Researcher: The target is a bacterial NIF system FeS cluster assembly NifU N-terminal domain-containing protein: MQKNEYAENTDSLQKPKNMYRMNDPDGSAYIKGLCGDSMEMYLVIQDDFVKETSFFTDGCTVSIACGATVTMLAKGKRVMDVLRLSPADVLAVLPDLPEGNVHCAILAIMTLHKALADYLLSRQA

The starting nanobody, numbered sequentially along its chain, is: QVQLQESGGGLVQAGGSLRLSCAASGSISDYYSMTWYRQAPGKQREWVATMIDDDFFMYASSVEGRFTLSRDNAKNTVYLQMNSLKPEDTAVYYCNLTQGGNSYWGQGTQVTVSS

Predicted starting complex, target first:
Amino acid sequence: MQKNEYAENTDSLQKPKNMYRMNDPDGSAYIKGLCGDSMEMYLVIQDDFVKETSFFTDGCTVSIACGATVTMLAKGKRVMDVLRLSPADVLAVLPDLPEGNVHCAILAIMTLHKALADYLLSRQA
Amino acid sequence: QVQLQESGGGLVQAGGSLRLSCAASGSISDYYSMTWYRQAPGKQREWVATMIDDDFFMYASSVEGRFTLSRDNAKNTVYLQMNSLKPEDTAVYYCNLTQGGNSYWGQGTQVTVSS
């Protein structure tokens, strides 16, 4: 097995359809990670379930894969179950992630949780 | 509960092609990922390709350009088109489905590439 399993030439890669900045989300967040990459998460929540998700990142292919994975894992879940998602869940979907890129999974999960916190705070009476 | 059934394996000459299928049944979410792994005798399981949801595809460098993932519009079957097969592609191929934080495995399908 060769190192660096993810392609470096991303100019022609399809981007996930949910990679966009959402207008009028129920919760959103932005985090600039320690590596300089940023991640944005957007949630639409209905009846205590995540109905739609989107993300945006200025990072590499791995950051895109992490954002796609985290939003896929969150979609359709009850809000409280989203809190149980961890970087380990992302790593289980994205096999053989290089050690130097594990922080991308961490960043994506942190941003998701912050977006969820944003939702929870905004709905308080 | 999710059940996965791989099919399409077989014996093929080097340079040939096979199309593997992974059909999912049971309580299938609209949002899932599907990964193909392979395992040759005496070796550890190896990642081959992953589809995240239905529009983002990643491939191991050993198969990039030769293998292609695609999905049935019904969203319950994922295909792995394997072209330009080499003897080192010989393995049992497994599909794995991840949805809602849970992981499910098929039983595998044998691919044998003769030189």

Modeller: Every structure and every effect on binding here is a computer prediction, not a measurement.

Researcher: What does I52A in the nanobody's CDR2 do?

Modeller: It is predicted to diminish binding. I52 rests against the target's helical A68 and M72, and with alanine the complex cannot be modelled reliably. The small side chain probably leaves that hydrophobic patch uncovered.

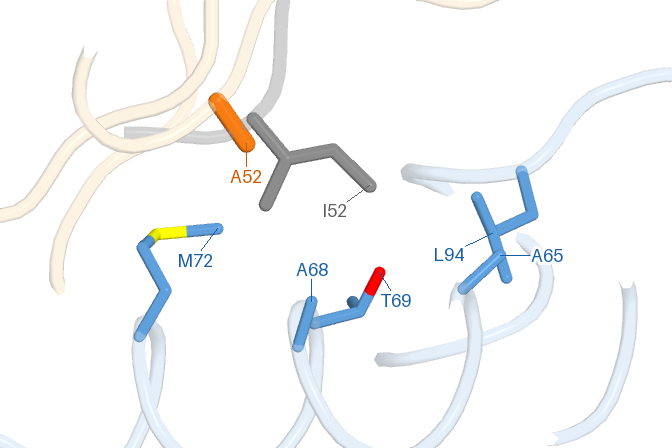
I52A laid onto the starting pose near target A65, A68 and M72, with the old side chain gray, the new one orange and target residues blue. Only one of the repeated predictions is pictured each time, with dashes for its possible hydrogen bonds; the description keeps to bonds found in a majority of the models.

Researcher: And F56T, in the same loop?

Modeller: That scores below the starting design. The phenylalanine ring lies against target P16, I64 and A65, whereas threonine yields no dependable pose. A short, polar side chain seems a poor substitute on this nonpolar surface.

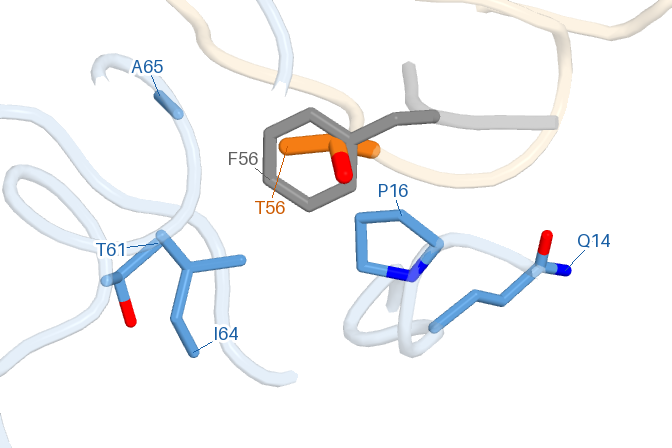
F56T with target P16, T61, I64 and A65.

Researcher: What about D55W next door?

Modeller: It is predicted to be deleterious. D55 sits against P16 and K17 in a target loop. The tryptophan variant has no convincing placement, perhaps because the large ring does not fit there.

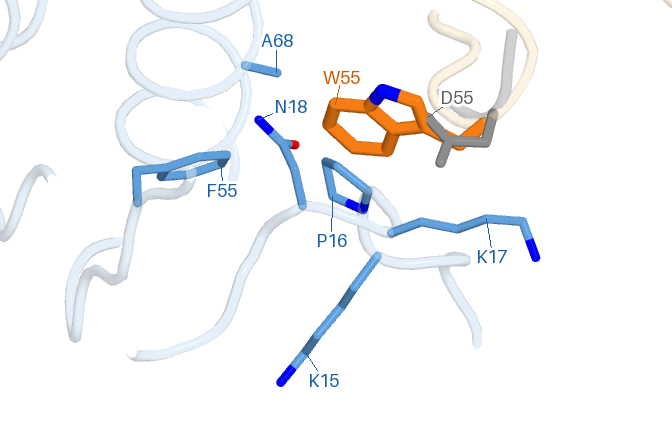
D55W laid onto the starting pose near target P16, K17 and N18.

Researcher: How does D55L compare?

Modeller: It is predicted to be neutral. The pose shifts, and leucine keeps the contact with target K17 while trading P16 for M72. The new hydrophobic contact may just offset what is lost. The starting sequence remains the working design.

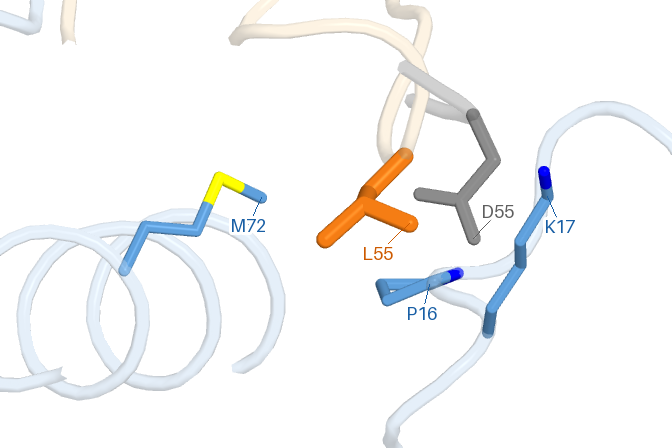
D55L with target P16, K17 and M72.

Researcher: In CDR1, what happens with Y31S?

Modeller: Y31S is predicted to boost binding, and it enters the working design. Tyrosine leans on target K75, while serine only grazes M72. Elsewhere, the backbone of the binder's F57 gains a hydrogen bond to target Q14. Removing the ring may let CDR2 settle more comfortably.

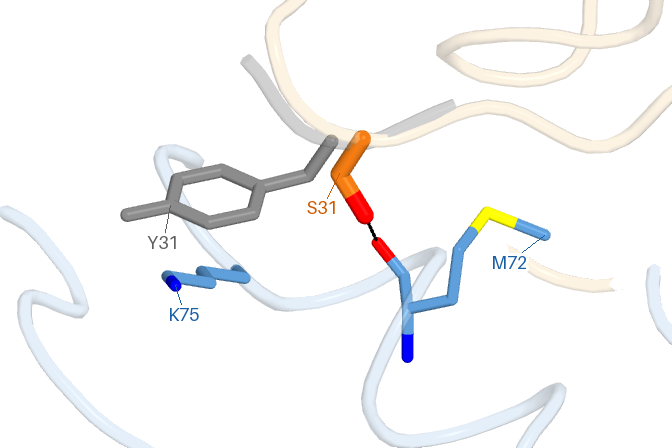
Y31S with target M72 and K75.

Researcher: And Y32N beside it?

Modeller: It scores level with the working design and is not kept. Tyrosine and asparagine both just brush target M72, so the interface changes little.

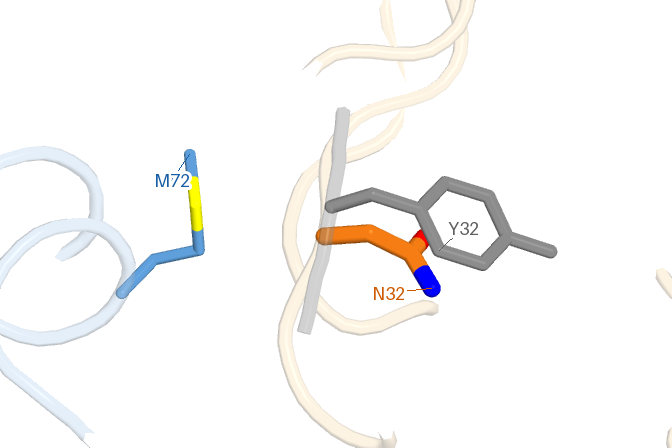
Y32N with target M72.

Researcher: Back in CDR2, what does D54Y do?

Modeller: The mutation is predicted to diminish binding. D54 forms a salt bridge with target K17, but the uncharged tyrosine finds no lasting partner. The binder's S33 gains contact with M72, while its F57 loses the hydrogen bond to Q14. Losing the charge pair is a likely cost.

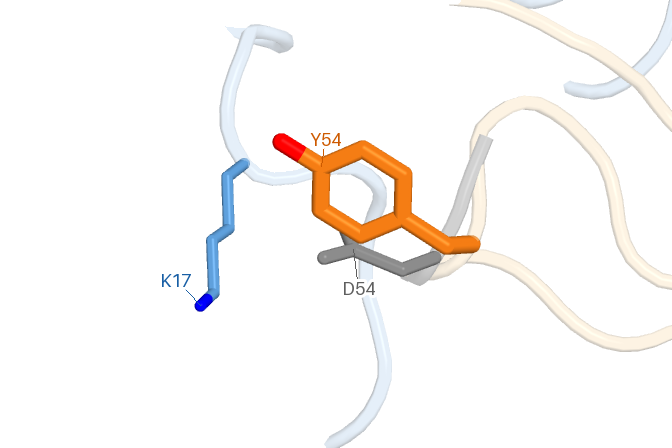
D54Y with target K17.

Researcher: How does D55S fare?

Modeller: It is predicted to be neutral, so aspartate stays. In the working design, D55 touches target P16 and forms both a salt bridge with K17 and a hydrogen bond to its backbone. Serine touches both residues and keeps the hydrogen bond, and the binder's S33 picks up M72. The charge at 55 therefore looks dispensable.

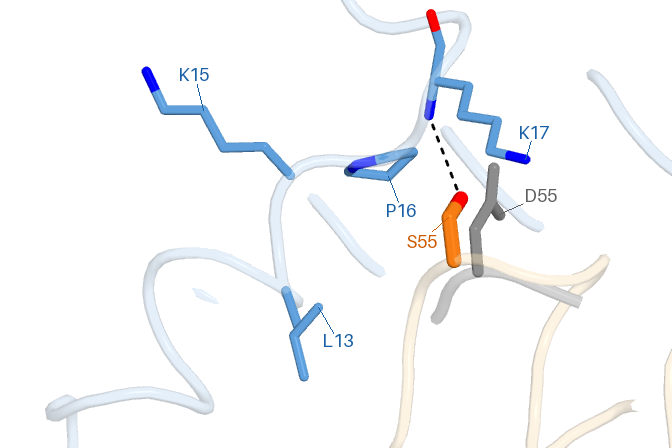
D55S with target P16 and K17.

Researcher: What is the effect of F57Q?

Modeller: It scores below the working design. F57 lies against target Q14 and hydrogen-bonds to it through its backbone, whereas glutamine hardly reaches Q14. The ring may help hold that backbone in position.

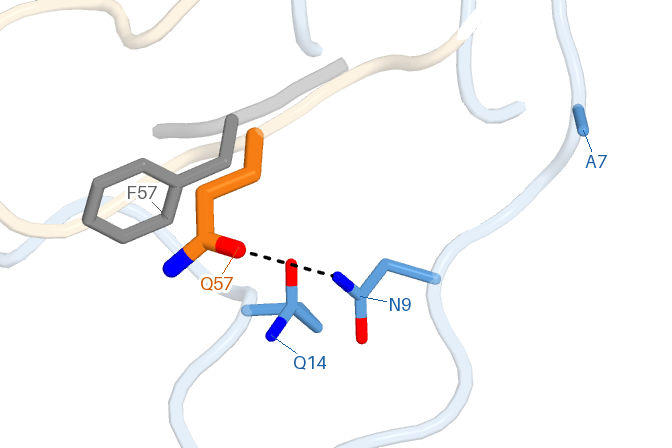
F57Q with target A7, N9 and Q14.

Researcher: And M58F, one residue along?

Modeller: M58F is predicted to be beneficial and is carried forward. Methionine contacts target A65 and L94, while phenylalanine keeps A65 and meets Y6 instead. In the binder's framework, E46 and the W47 backbone gain hydrogen bonds to target N4, and that backbone also bonds to D96, although the F57 bond to Q14 goes. The rigid ring may help seat the target's N-terminal stretch against the framework.

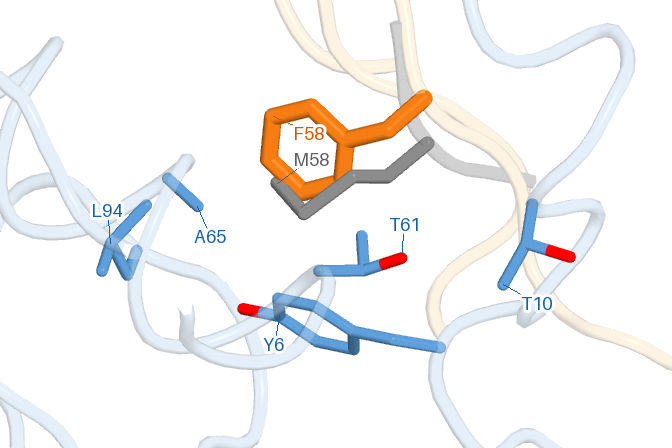
M58F with target Y6, A65 and L94.

Researcher: On that background, what does D55N do?

Modeller: It is predicted to boost binding and joins the working design. Asparagine retains the contact with target P16 and the hydrogen bond to the K17 backbone, loses the packing against K17, and adds a hydrogen bond to N18. Its amide can donate as well as accept hydrogen bonds, which plausibly suits this loop. The binder's F56 also reaches T61, while W47 loses its bond to D96.

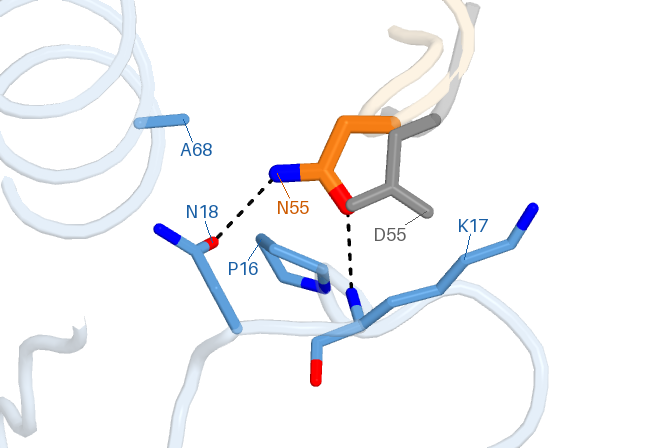
D55N with target P16, K17 and N18.

Researcher: What about S31F in CDR1?

Modeller: It scores far below the working design. Where serine only skims target M72, phenylalanine presses against M72 and L73, and the pose moves. The binder's T50 loses P95, and N55 loses P16 and its bond to the K17 backbone. As with the original tyrosine, a ring here seems to hinder the fit of CDR2.

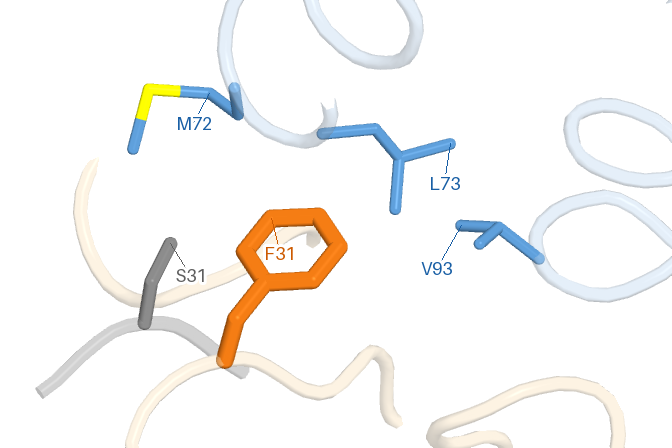
S31F with target M72, L73 and V93.

Researcher: And N55I?

Modeller: That is predicted to be strongly deleterious. Isoleucine touches target A68, giving up P16 and the hydrogen bonds to K17 and N18, which its side chain cannot make. The framework's S61 also loses its bonds to target E5. Leucine was tolerated in the starting design, so branching near the backbone or the changed background may matter alongside polarity.

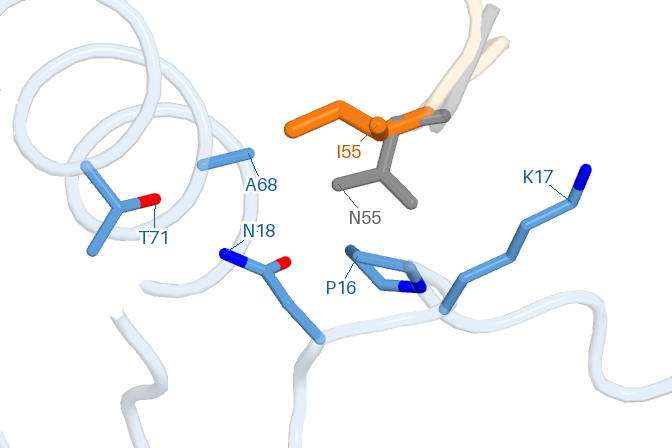
N55I with target P16, K17, N18 and A68.

Researcher: How does F56L turn out?

Modeller: It is predicted to diminish binding sharply. Phenylalanine spans target P16, T61, I64 and A65, but leucine holds only P16. The pose shifts, with the binder's I52 losing A65 and M72, and its T50 losing P95. Together with the threonine result, this suggests the site needs the ring's reach and flat shape.

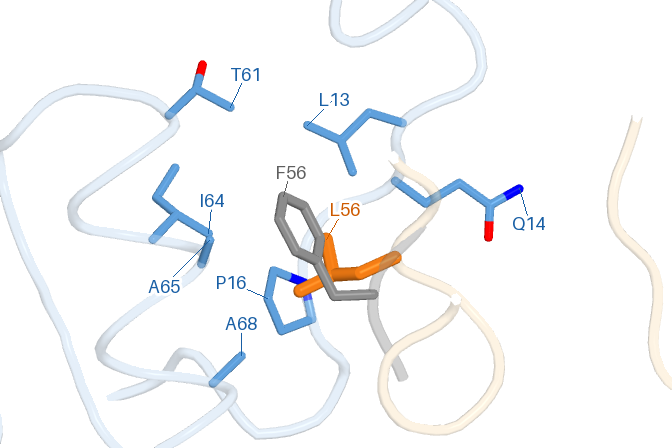
F56L with target P16, T61, I64 and A65.

Researcher: In CDR3, what does G100N do?

Modeller: It scores above the working design and is adopted. Neither the glycine nor the asparagine makes a persistent contact with the target at this stage, so the contacts do not explain the gain.

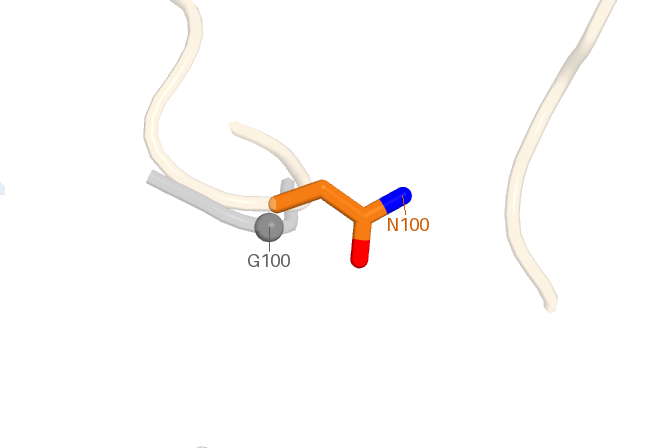
G100N, with no target residue close enough to be drawn.

Researcher: What about Y59R in CDR2?

Modeller: Y59R is predicted to be highly deleterious. Both residues make the same backbone-to-backbone hydrogen bond with target A7, but their neighbours rearrange. The binder's N55 gains packing on K17, and F56 on Q14 and K15. Meanwhile I52 loses A65, and N55 loses P16 and its bond to the K17 backbone. Tyrosine may support the loop's placement in a way that flexible, charged arginine does not.

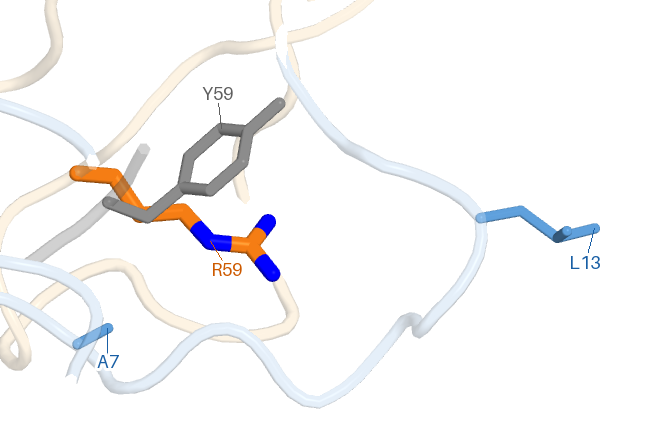
Y59R with target A7 and L13.

Researcher: And Y32A in CDR1?

Modeller: It falls far below the working design in score. Y32 has only a glancing contact with target M72, yet alanine leaves no trustworthy pose. Since asparagine was tolerated, the ring itself seems unnecessary. A side chain longer than alanine may support CDR1, though the contacts cannot settle this.

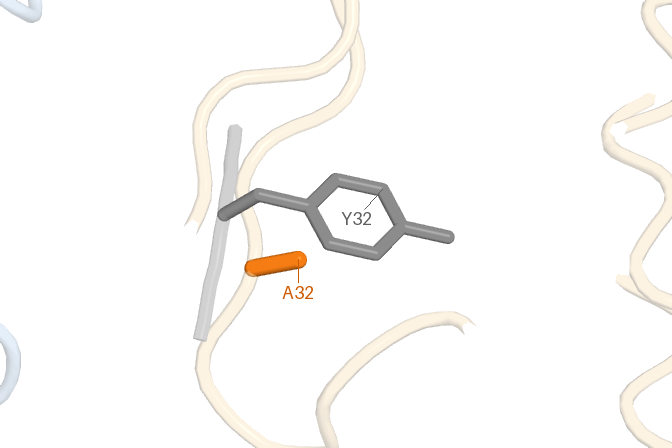
Y32A, with no target residue close enough to be drawn.

Researcher: What happens with N55D?

Modeller: Restoring aspartate is predicted to diminish binding. It keeps target P16 and the bond to the K17 backbone, and packs against K17 again, but the N18 hydrogen bond disappears, as does the contact between the binder's F56 and T61. This mirrors D55N and supports a preference for the amide.

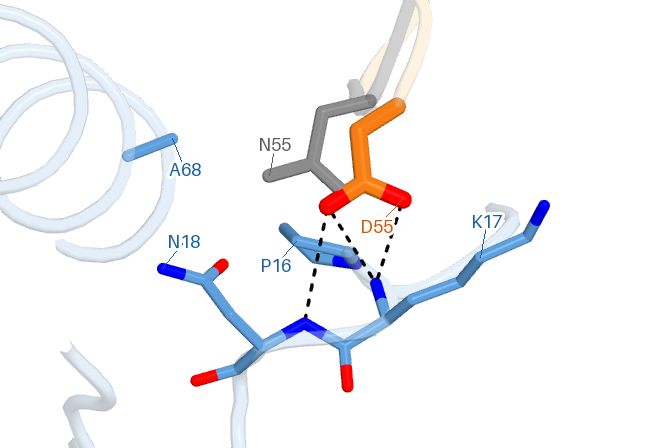
N55D with target P16, K17 and N18.

Researcher: How does Y32K fare?

Modeller: It is predicted to be neutral, and tyrosine stays. Lysine, like tyrosine, only brushes target M72. The binder's R71 comes near the like-charged target K17, with no evident net penalty.

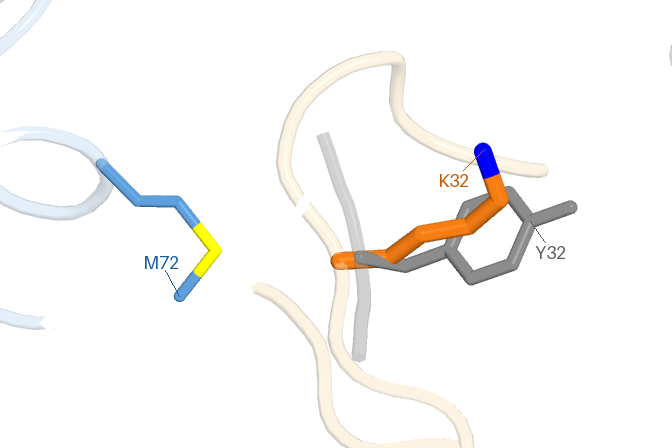
Y32K with target M72.

Researcher: Which design is best overall?

Modeller: The one carrying Y31S, D55N, M58F and G100N, which scores far above the start and has a confidently predicted interface: QVQLQESGGGLVQAGGSLRLSCAASGSISDSYSMTWYRQAPGKQREWVATMIDDNFFFYASSVEGRFTLSRDNAKNTVYLQMNSLKPEDTAVYYCNLTQNGNSYWGQGTQVTVSS

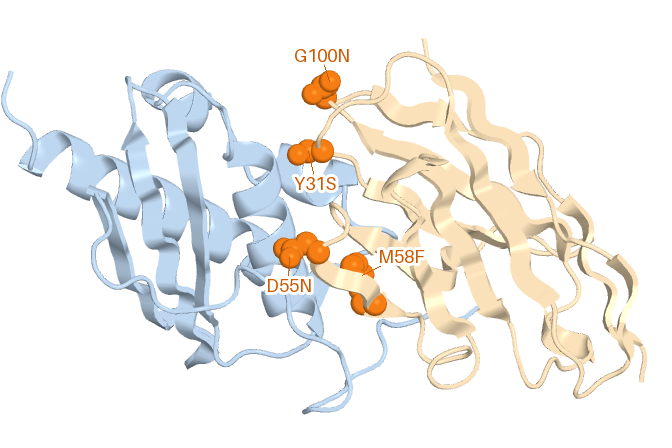
The whole final complex, with the target pale blue, the binder pale orange and the side chains that differ from the start as orange spheres.

Researcher: What does this target want from a binder?

Modeller: The predictions favor large hydrophobic CDR2 side chains against its helical surface. The binder's I52 covers target A65, A68, T69 and M72. F56 bridges P16 to T61, I64 and A65, and F58 contacts Y6, T61, A65 and P95. Aromatic rings are preferred at both 56 and 58.

Along the target's loop from Q14 to N18, they favor asparagine at binder position 55 for its hydrogen bonds, aspartate over tyrosine at 54, and phenylalanine over glutamine at 57. The binder's E46, W47, Y59, S61, S62 and E64 hydrogen-bond to the target's N-terminal stretch, while Y37, W47 and T50 pack against P95. Of those supporting positions only 59 is varied, and it prefers tyrosine to arginine.

At the margins, the predictions favor a small serine at 31 and, for unclear reasons, asparagine at 100, while 32 accepts tyrosine, asparagine or lysine. They argue against a ring at 31, alanine at 32, tryptophan or isoleucine at 55, and smaller side chains at 52 or 56.